User: The target is a DUF3617 domain-containing protein from Burkholderiales, possibly just one domain of it, and the binder is a 72-residue minibinder.

Target: MKLKTTLAALLCIGTAHAQTQPGPRIEAGLWEINMSLKSQSGKAEMAMREAQAYIARLPPDQRKQVEQMMAQQGVKLGDKTSSVQACISKEDAERGQIPQQAGDCTQQVLDKSASSMKVKFSCATNPPAAGEALVEFQSPTAYTSRGIVDTVVMGQNERVTVDQTGRWLSADCGSVRPLGK

Starting binder: NSFASFQQGFAKIFDFLFKPIREEKKKDDDDDDDEDEEEAEKLLKKLEAAFHIISIQMFFAQNILYIIQNSQ

Co-folded model of the target and the binder:
């Protein structure tokens, strides 16, 4: 009653190094991320519109200062879509591990291939947020994603869809800095 | 770490923008209509919701890029 394990040992040698799929590769530098958001009730979209209206009604000096502070964080608000610019250093692009903790949030890669990634996340913010995103990479300079997020908006449970398209702009980030200057 | 730094910087923007609304609300006690206080509170809640949504969008933008883990 002796199983022939010698063939199993040969199979183990062949699989150990060829089975690890590296994640997608992206270019370091300046990226532009365009974002759109939908909610079933429309309340998230309304809140965004009313925030923009409030900023537009500020005295001109205060409005310009707020817009500059937001631009320094890489955020530009639009009526239907928002855009963010982000700078990815070569060091960050070469970093090996996804952090499990990012601010008040945790995250976990559920699935990864050369061209795609599925991520679960949970944020202990107030209100809290949790969900999943599917990311697809068209090239080292372009990706799309769709996230489905459960959160609370104005006291109501909301499911929000966040769609993003990312595109690389240049190797030089210019004056755009990562958060945490 | 990137998103943690964003959260701190974005909280400063929120405080800068909305602190005057809170301070004016405190100064308008008992002498003004309750209607003005209620309207200010409704505005604050909507602005807080908008900033919460922006933070979610930024979390996705920053963490998607940092989730990509390859070195050359």
């Amino acid at each position: 009653m002796k199983l022939k394990t010698t063939l199993a040992a040969l199979l183990c040698i062949g699989t150990a190094h060829a089975q690890t799929q590296p994640g997608p590769r992206i270019e370091a530098g300046l990226w532009e991320i365009n974002m759109s958001l939908k909610s079933q009730s429309g309340k998230a979209e309304m809140a965004m519109r009313e925030a923009q209206a409030y900023i537009a009604r500020l005295p001109p000096d205060q409005r310009k200062q707020v817009e500059q502070m937001m631009a320094q964080q890489g955020v530009k608000l639009g009526d239907k879509t928002s855009s963010v610019q982000a700078c990815i250093s070569k060091e960050d692009a070469e970093r090996g591990q996804i952090p499990q903790q990012a601010g008040d949030c945790t995250q976990q890669v559920l699935d990864k291939s050369a061209s795609s990634m599925k991520v679960k996340f949970s944020c202990a913010t107030n209100p809290p947020a949790a969900g999943e995103a599917l990311v697809e990479f068209q090239s080292p300079t372009a990706y799309t994603s769709r996230g489905i997020v459960d959160t609370v908006v104005m006291g109501q449970n909301e499911r929000v869809t966040v769609d993003q398209t990312g595109r690389w702009l240049s190797a030089d980030c210019g004056s755009v800095r990562p958060l945490g200057k | 770490n990137s998103f943690a730094s964003f959260q701190q910087g974005f909280a400063k923007i929120f405080d800068f923008l909305f602190k005057p609304i809170r301070e004016e609300k405190k100064k308008d006690d008992d002498d003004d209509d309750d209607e003005d206080e209620e309207e200010a509170e409704k505005l604050l809640k909507k602005l807080e919701a908008a900033f919460h949504i922006i933070s979610i969008q930024m979390f996705f933008a920053q963490n998607i890029l940092y989730i990509i883990q390859n070195s050359q």

What is the site like?

Model: It combines largely hydrophobic strands with neighbouring helices and loops. The binder's first helix lies mainly against the target's helices, while its second runs across the strands. All structures and outcomes here come from computation, not experiment.

User: Take the binder swaps F16I, K46N, A50N and Q62T. Phe16 sits against target Gln65, Val66 and Met69, Lys46 pairs with target Glu50, Ala50 meets target Ala47 and Met48, and Gln62 meets target Leu179. Which is predicted to bind more tightly, this design or the start?

Model: The start, by far, so it remains the current lead. The variant has no reliable modelled position. Losing a salt bridge and putting polar asparagine into a greasy contact could both contribute.

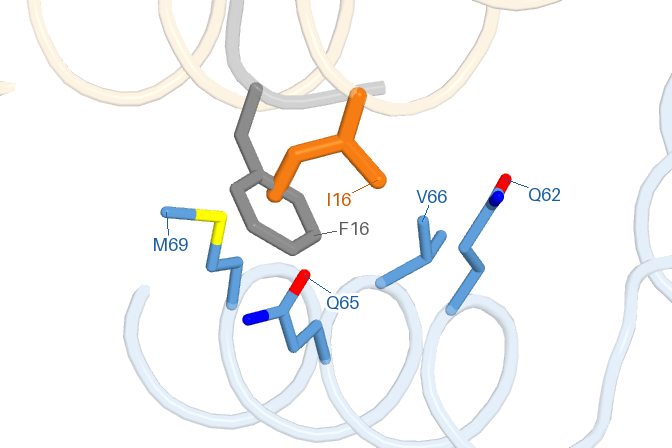
F16I near target Gln65, Val66 and Met69, with the old side chain gray, the new one orange and target residues blue. Dashes in these pictures mark polar contacts in a single prediction; only those that persist from model to model count as bonds in the text.

User: Do F6H, F16Y, H52Y and N70Y together reduce the predicted hold? Phe16 is as before, His52 hydrogen-bonds to target Thr151, and Phe6 and Asn70 only graze the target.

Model: No, the hold looks unaffected, and the lead stays. Tyr16 and Tyr52 preserve the old contacts, Tyr70 reaches target Arg95, Gly96 and Ile98, and His6 has no stable partner. Gains and losses may cancel.

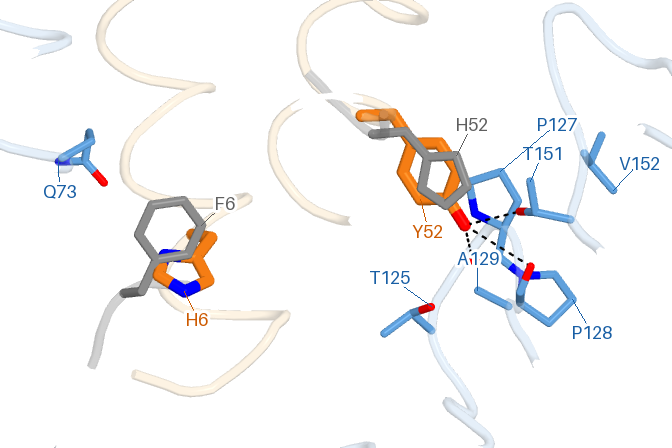
H52Y and F6H with target Gln73, Pro127, Pro128 and Thr151.

User: Does N70Y alone improve predicted binding? Asn70, near the second helix's end, just brushes target Arg95.

Model: Yes, and this becomes the current lead. Tyr70 rests on target Gln97 and Ile98, its ring probably covering loop surface that asparagine is too short to reach. Elsewhere, binder Gln7 gains a hydrogen bond to target Asp104.

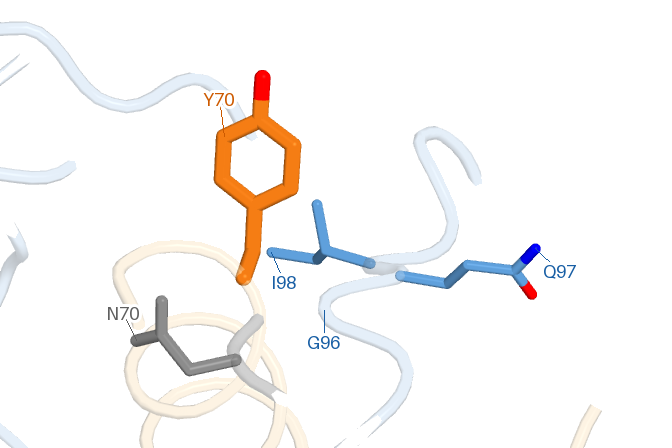
N70Y beside target Gly96, Gln97 and Ile98, with the old binder laid onto the new pose.

User: Would the modelled binder do better or worse after F6Y, Q7E, I67F and Y70D? Gln7 and Tyr70 make those new contacts, Phe6 lies on target Gln73 and Val75, and Ile67 on target Ile98, Gln107, Met117 and Val119.

Model: Worse, so none is kept. Glu7 and Asp70 lose their partners, Tyr6 makes little contact, and Phe67 shifts toward target Pro24 and Lys112. Likely costs include the missing ring at 70 and an acid placed near the target's Asp104.

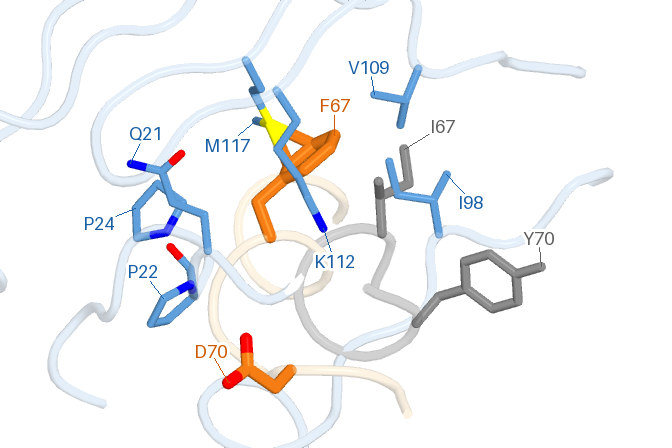
I67F and Y70D with target Pro24, Ile98, Lys112 and Met117, the old binder laid onto the new pose.

User: Is predicted binding enhanced by S2G, F10K, I13Y and Y66F? Ser2 touches target Leu179, Phe10 skims target Gln73, Ile13 sits on target Met69 and Met70, and Tyr66 on target Pro99 and Leu179.

Model: No, it is diminished, and the lead stands. Gly2 and Lys10 make no lasting contact, Tyr13 keeps only Met69, and Phe66 retains its neighbours. Poorer hydrophobic packing along the first helix is a plausible cause.

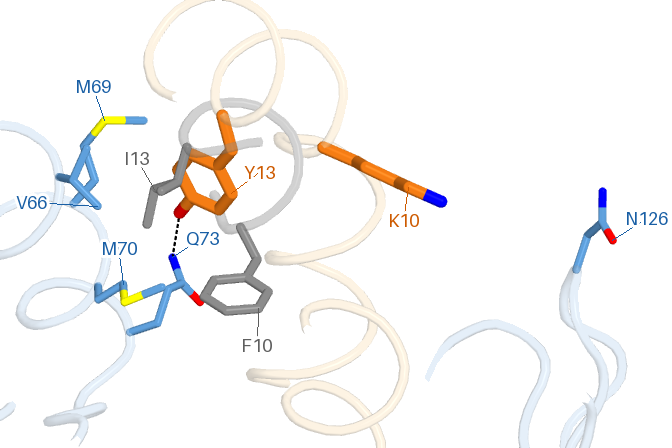
I13Y and F10K near target Met69, Met70 and Gln73.

User: Is a design with G9L, M58V, Q69H and Y70L a predicted improvement on the current lead? Gly9 is just within reach of target Gln73, Met58 contacts target Val84, Gln69 target Ile88 and Ala93, and Tyr70 target Gln97 and Ile98.

Model: No, it is on par and is not adopted. Leu9 adds packing on target Met69 and Met70, Val58 moves to target Val75, and His69 hydrogen-bonds to the target's Ser89 backbone. Leu70 still covers Ile98, so it may partly stand in for the ring.

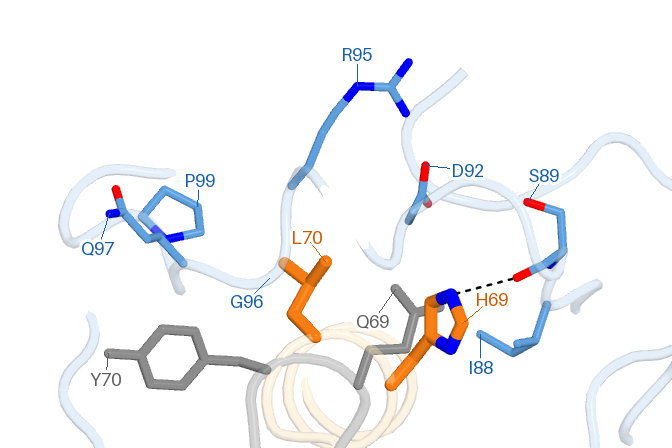
Q69H and Y70L with target Ile88, Ser89, Asp92 and Gly96.

User: Compare the current lead with A4E, K12Q, A50P and Y70F. Ala4 and Lys12 hardly meet the target, Ala50 lies against target Ala47 and Met48, and Tyr70 is on its loop. Which is expected to bind more tightly?

Model: The lead does, by a wide margin. No dependable complex emerges for the variant. Pro50 is the chief suspect, since proline disrupts a helix's backbone hydrogen bonds, but it is not tested alone.

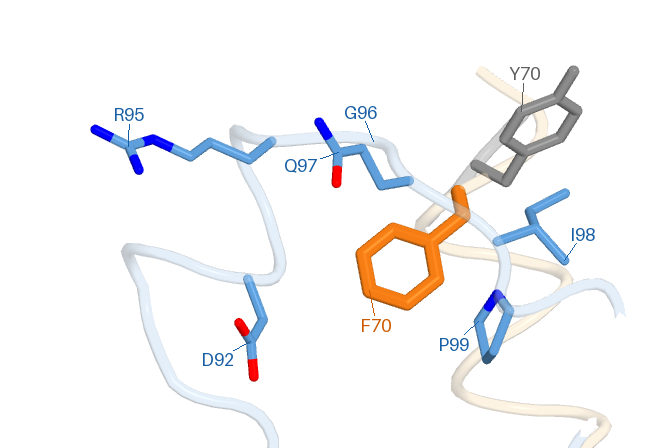
Y70F beside target Gly96, Gln97 and Ile98.

User: Does F10H reduce the modelled hold? In the current lead, Phe10 only skims target Gln73.

Model: Yes, the hold is reduced, so Phe10 stays. His10 skims the same residue, and binder Gln7 loses its bond to target Asp104. The local contacts explain little, though both histidine and lysine here are more polar than phenylalanine.

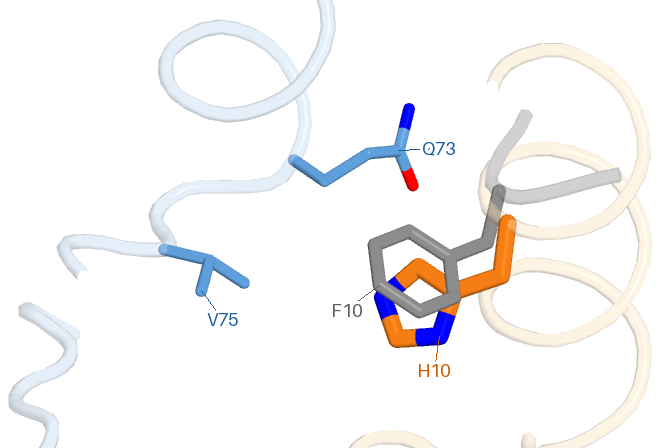
F10H near target Gln73 and Val75.

User: Does Q69V improve predicted binding? Gln69, late in the second helix, rests on target Ile88 and Ala93.

Model: No, it makes it worse, and Gln69 stays. Val69 keeps both neighbours, but binder Ile67 loses target Ile98 and Gln72 loses its bond to the target's Ile26 backbone. Valine branches close to the backbone and may unsettle this helix end.

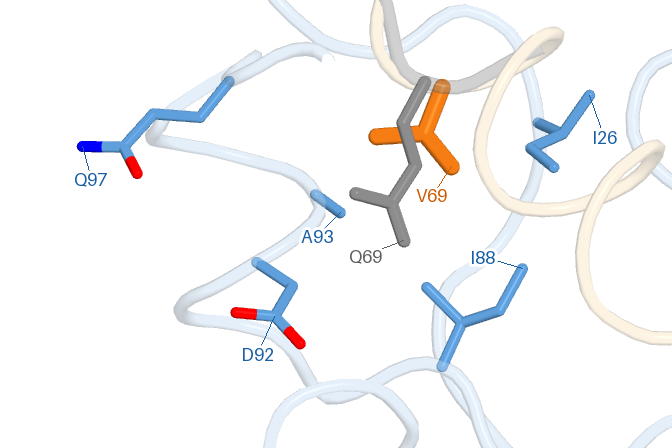
Q69V with target Ile26, Ile88 and Ala93.

User: Would predicted binding be better or worse after M58Q? Met58, midway along the second helix, touches target Val84.

Model: Neither, it should be similar, so the lead is unchanged. Gln58 makes only glancing contacts, including target Val75 and Val84. With valine also tolerated, this position seems to contribute little.

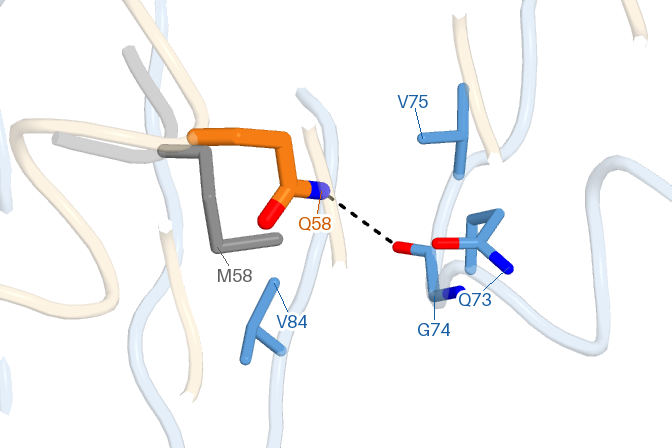
M58Q near target Gln73, Val75 and Val84.

User: Is modelled binding enhanced by F3Y? Phe3, at the start of the first helix, lies on target Ala102 and Cys105.

Model: No, it is diminished, and the swap is dropped. Tyr3 keeps Ala102 but loses Cys105. The added hydroxyl may be awkward in this nonpolar spot.

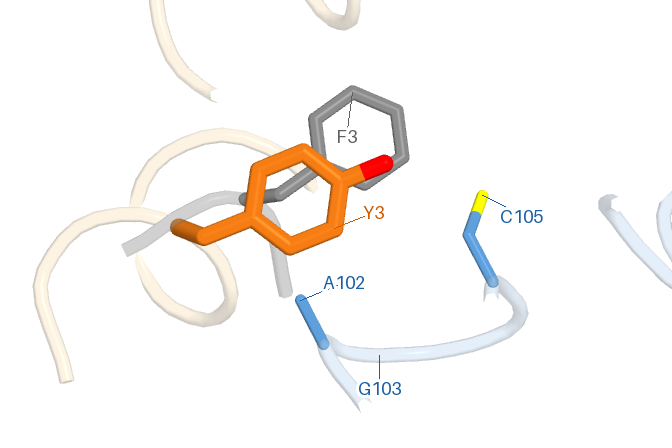
F3Y beside target Ala102 and Cys105.

User: Is I56L a predicted improvement on the current lead? Ile56 sits on the target's strands, against Ala129, Val149 and Thr151.

Model: No, it is on par, and Ile56 remains. Leu56 holds only Val149, while binder Phe3 picks up target Cys123 and Thr125. A similarly sized hydrophobic side chain apparently suffices.

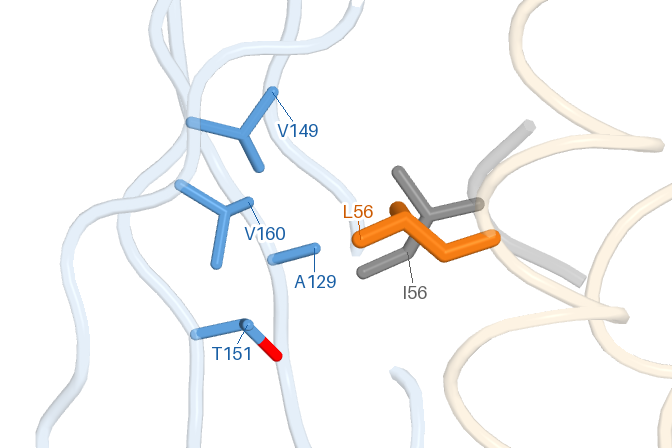
I56L with target Ala129, Val149 and Thr151.

User: Which is predicted to bind more tightly, the current lead or its P20I variant? Pro20, within the first helix, lightly brushes target Tyr54 and Gln62.

Model: The P20I variant, which takes over as the current lead. Ile20 nestles against target Leu58 and Gln62. It probably helps both by adding hydrophobic surface and by restoring the backbone hydrogen bond donor that proline lacks.

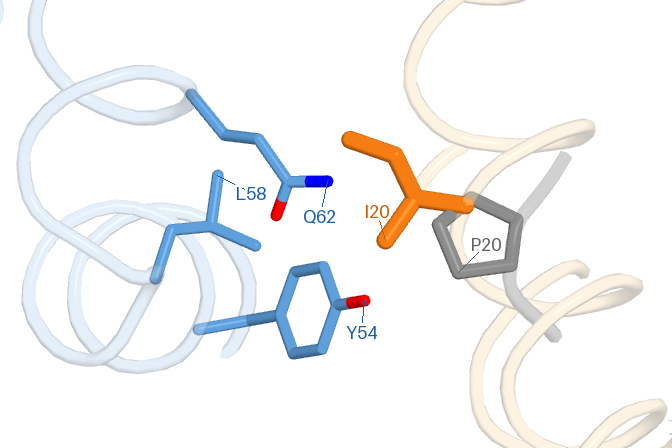
P20I near target Tyr54, Leu58 and Gln62.

User: Do S5D, F6L, F16A and A50M reduce the predicted hold? Ser5 grazes target Gln73, Phe6 lies on target Gln73 and Val75, Phe16 on target Gln65 and Val66, and Ala50 on target Ala47 and Met48.

Model: No, it looks unaffected, and the lead carries on. Asp5 and Leu6 make little contact, Ala16 touches target Met69, and Met50 fits against target Met48 and Ala51. Either the two rings are dispensable or flexible methionine makes up for them.

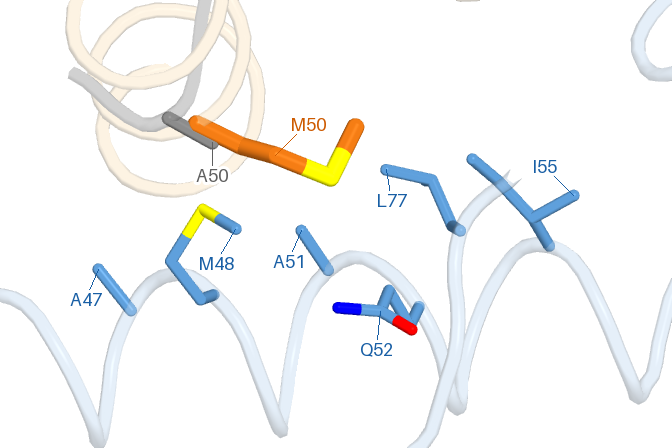
A50M with target Ala47, Met48 and Ala51.

User: Do E24D, I56T, Q62A and S71D improve predicted binding? Glu24 brushes target Tyr54, Ile56 sits on the strands, Gln62 meets target Leu179, and Ser71's backbone hydrogen-bonds to target Lys112.

Model: No, they make it much worse and are discarded. Asp71 forms a salt bridge with Lys112, but Thr56 and Ala62 nearly lose contact, and binder Gln57 loses its bond to target Gln164. The charge pair probably cannot repay the lost central packing.

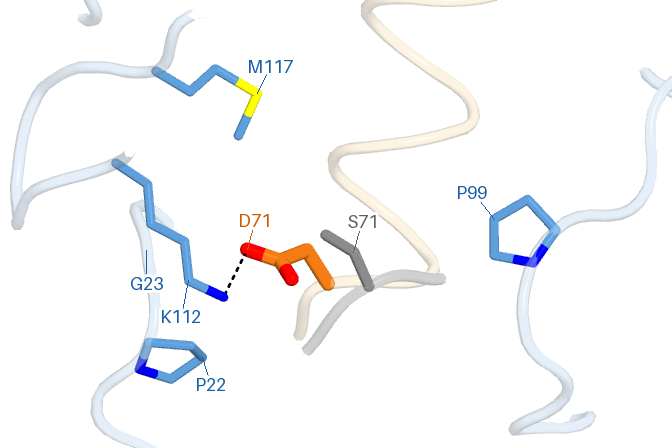
S71D near target Lys112 and Met117.

User: Would the modelled binder do better or worse after F3L, I54L, I67L and S71H? Phe3 now only skims target Ala102 and Cys105, Ile54 lies on target Met48 and Leu77, Ile67 on target Gln107 and Met117, and Ser71 bonds to target Lys112.

Model: Better, and all four enter the current lead. Leu3 settles on target Cys123 and Thr125, Leu54 keeps the same partners, Leu67 meets target Val119, and His71 hydrogen-bonds to Lys112. Leucine suits helices and may fit these patches well, but no single swap can take the credit.

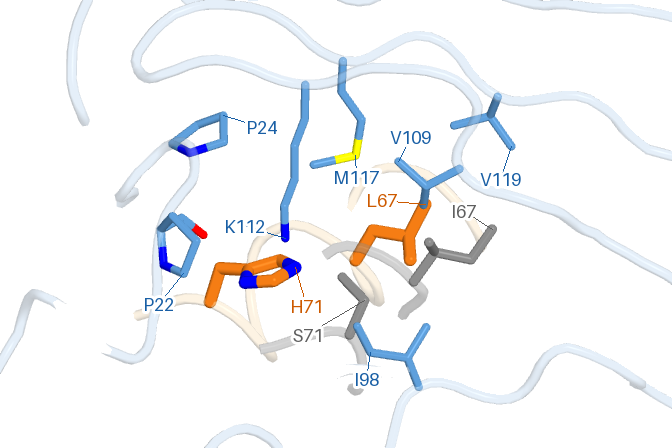
S71H and I67L with target Lys112, Met117 and Val119, the old binder laid onto the new pose.

User: Is predicted binding enhanced by K46Y, M58L, F59H and Q69L? Lys46 pairs with target Glu50, Met58 touches target Val75 and Val84, Phe59 target Cys105, Phe121 and Cys123, and Gln69 target Ile88, Asp92 and Ala93.

Model: No, it is essentially unaltered, so the lead stays. Tyr46 keeps the packing without the salt bridge, Leu58 keeps both valines, His59 loses Phe121, and Leu69 trades Asp92 for target Ile26. The salt bridge therefore seems replaceable.

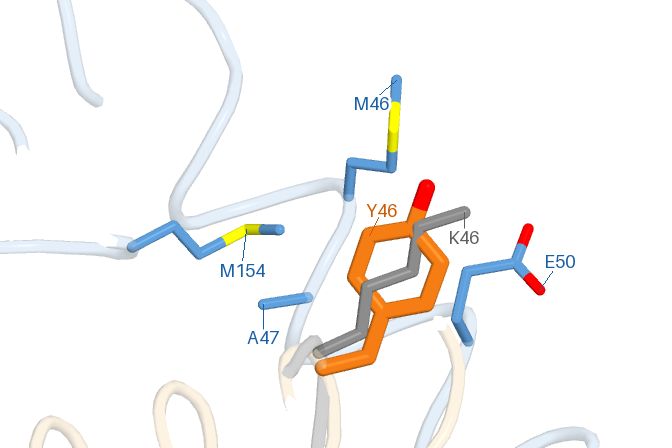
K46Y beside target Met46, Ala47, Glu50 and Met154.

User: Is a design with I20V, E24P, A50I and L54F a predicted improvement on the current lead? Ile20 touches target Gln62, Glu24 brushes target Tyr54, Ala50 meets target Met48, and Leu54 target Met48 and Leu77.

Model: No, it is a large step backward. Val20 keeps Gln62, Pro24 has no partner, Ile50 lies on target Ala47 and Met48, and Phe54 turns toward target Met35 and Val75. Binder Leu3 also loses its contacts. Stiff bulk near Met48 or a proline in the helix could be responsible.

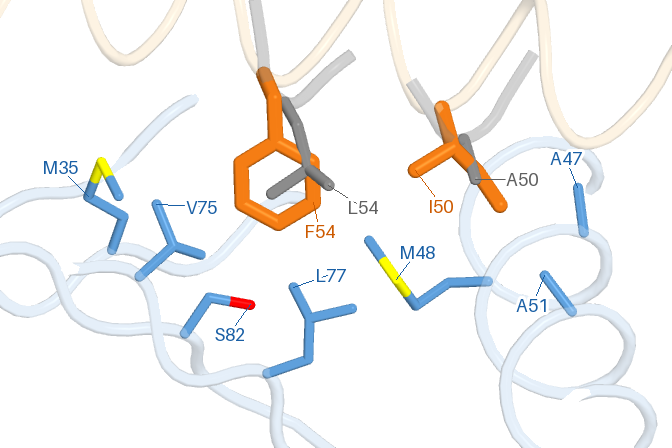
L54F and A50I with target Met35, Ala47, Met48, Val75 and Leu77.

User: Which design is best overall?

Model: The one carrying F3L, P20I, I54L, I67L, N70Y and S71H. It is predicted to bind far better than the start, with a confidently modelled interface.

Final binder: NSLASFQQGFAKIFDFLFKIIREEKKKDDDDDDDEDEEEAEKLLKKLEAAFHILSIQMFFAQNILYLIQYHQ

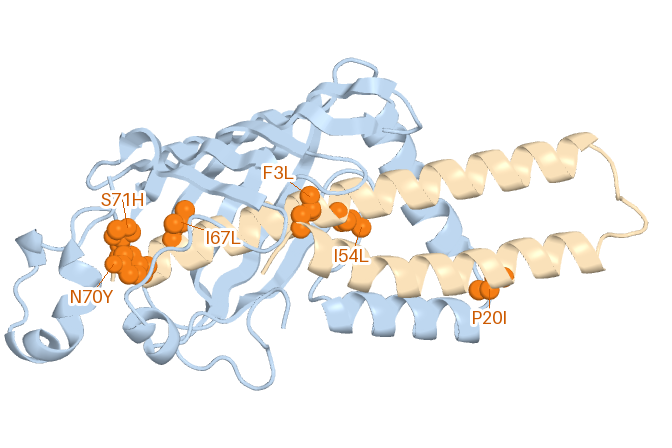
The whole final complex, with the target pale blue, the binder pale orange and side chains that differ from the start as orange spheres.

User: What does this target want from a binder?

Model: The predictions favor a hydrophobic second helix across the strands. Binder Ile53, Ile56, Phe59, Phe60, Ile64, Leu65 and Ile68 form that face, although most are never varied. Hydrogen bonds from binder His52, Gln57 and Asn63 to target Thr151, Gln164 and Gln107 accompany the packing. On the first helix, Phe10 and Ile13 are worth keeping.

The clearest predicted gains are tyrosine at binder position 70, over the target's Ile98 loop, and isoleucine replacing proline at 20. Leucines at 3, 54 and 67 with histidine at 71 are favored as a set. Positions 16, 46 and 58 appear more forgiving.

The predictions disfavor Tyr3, Val69 and polar side chains at binder position 10. With less certainty, since they come in groups, they also argue against new prolines in the helices, asparagine or isoleucine at 50, phenylalanine at 54 or 67, threonine at 56 and aspartate at 70.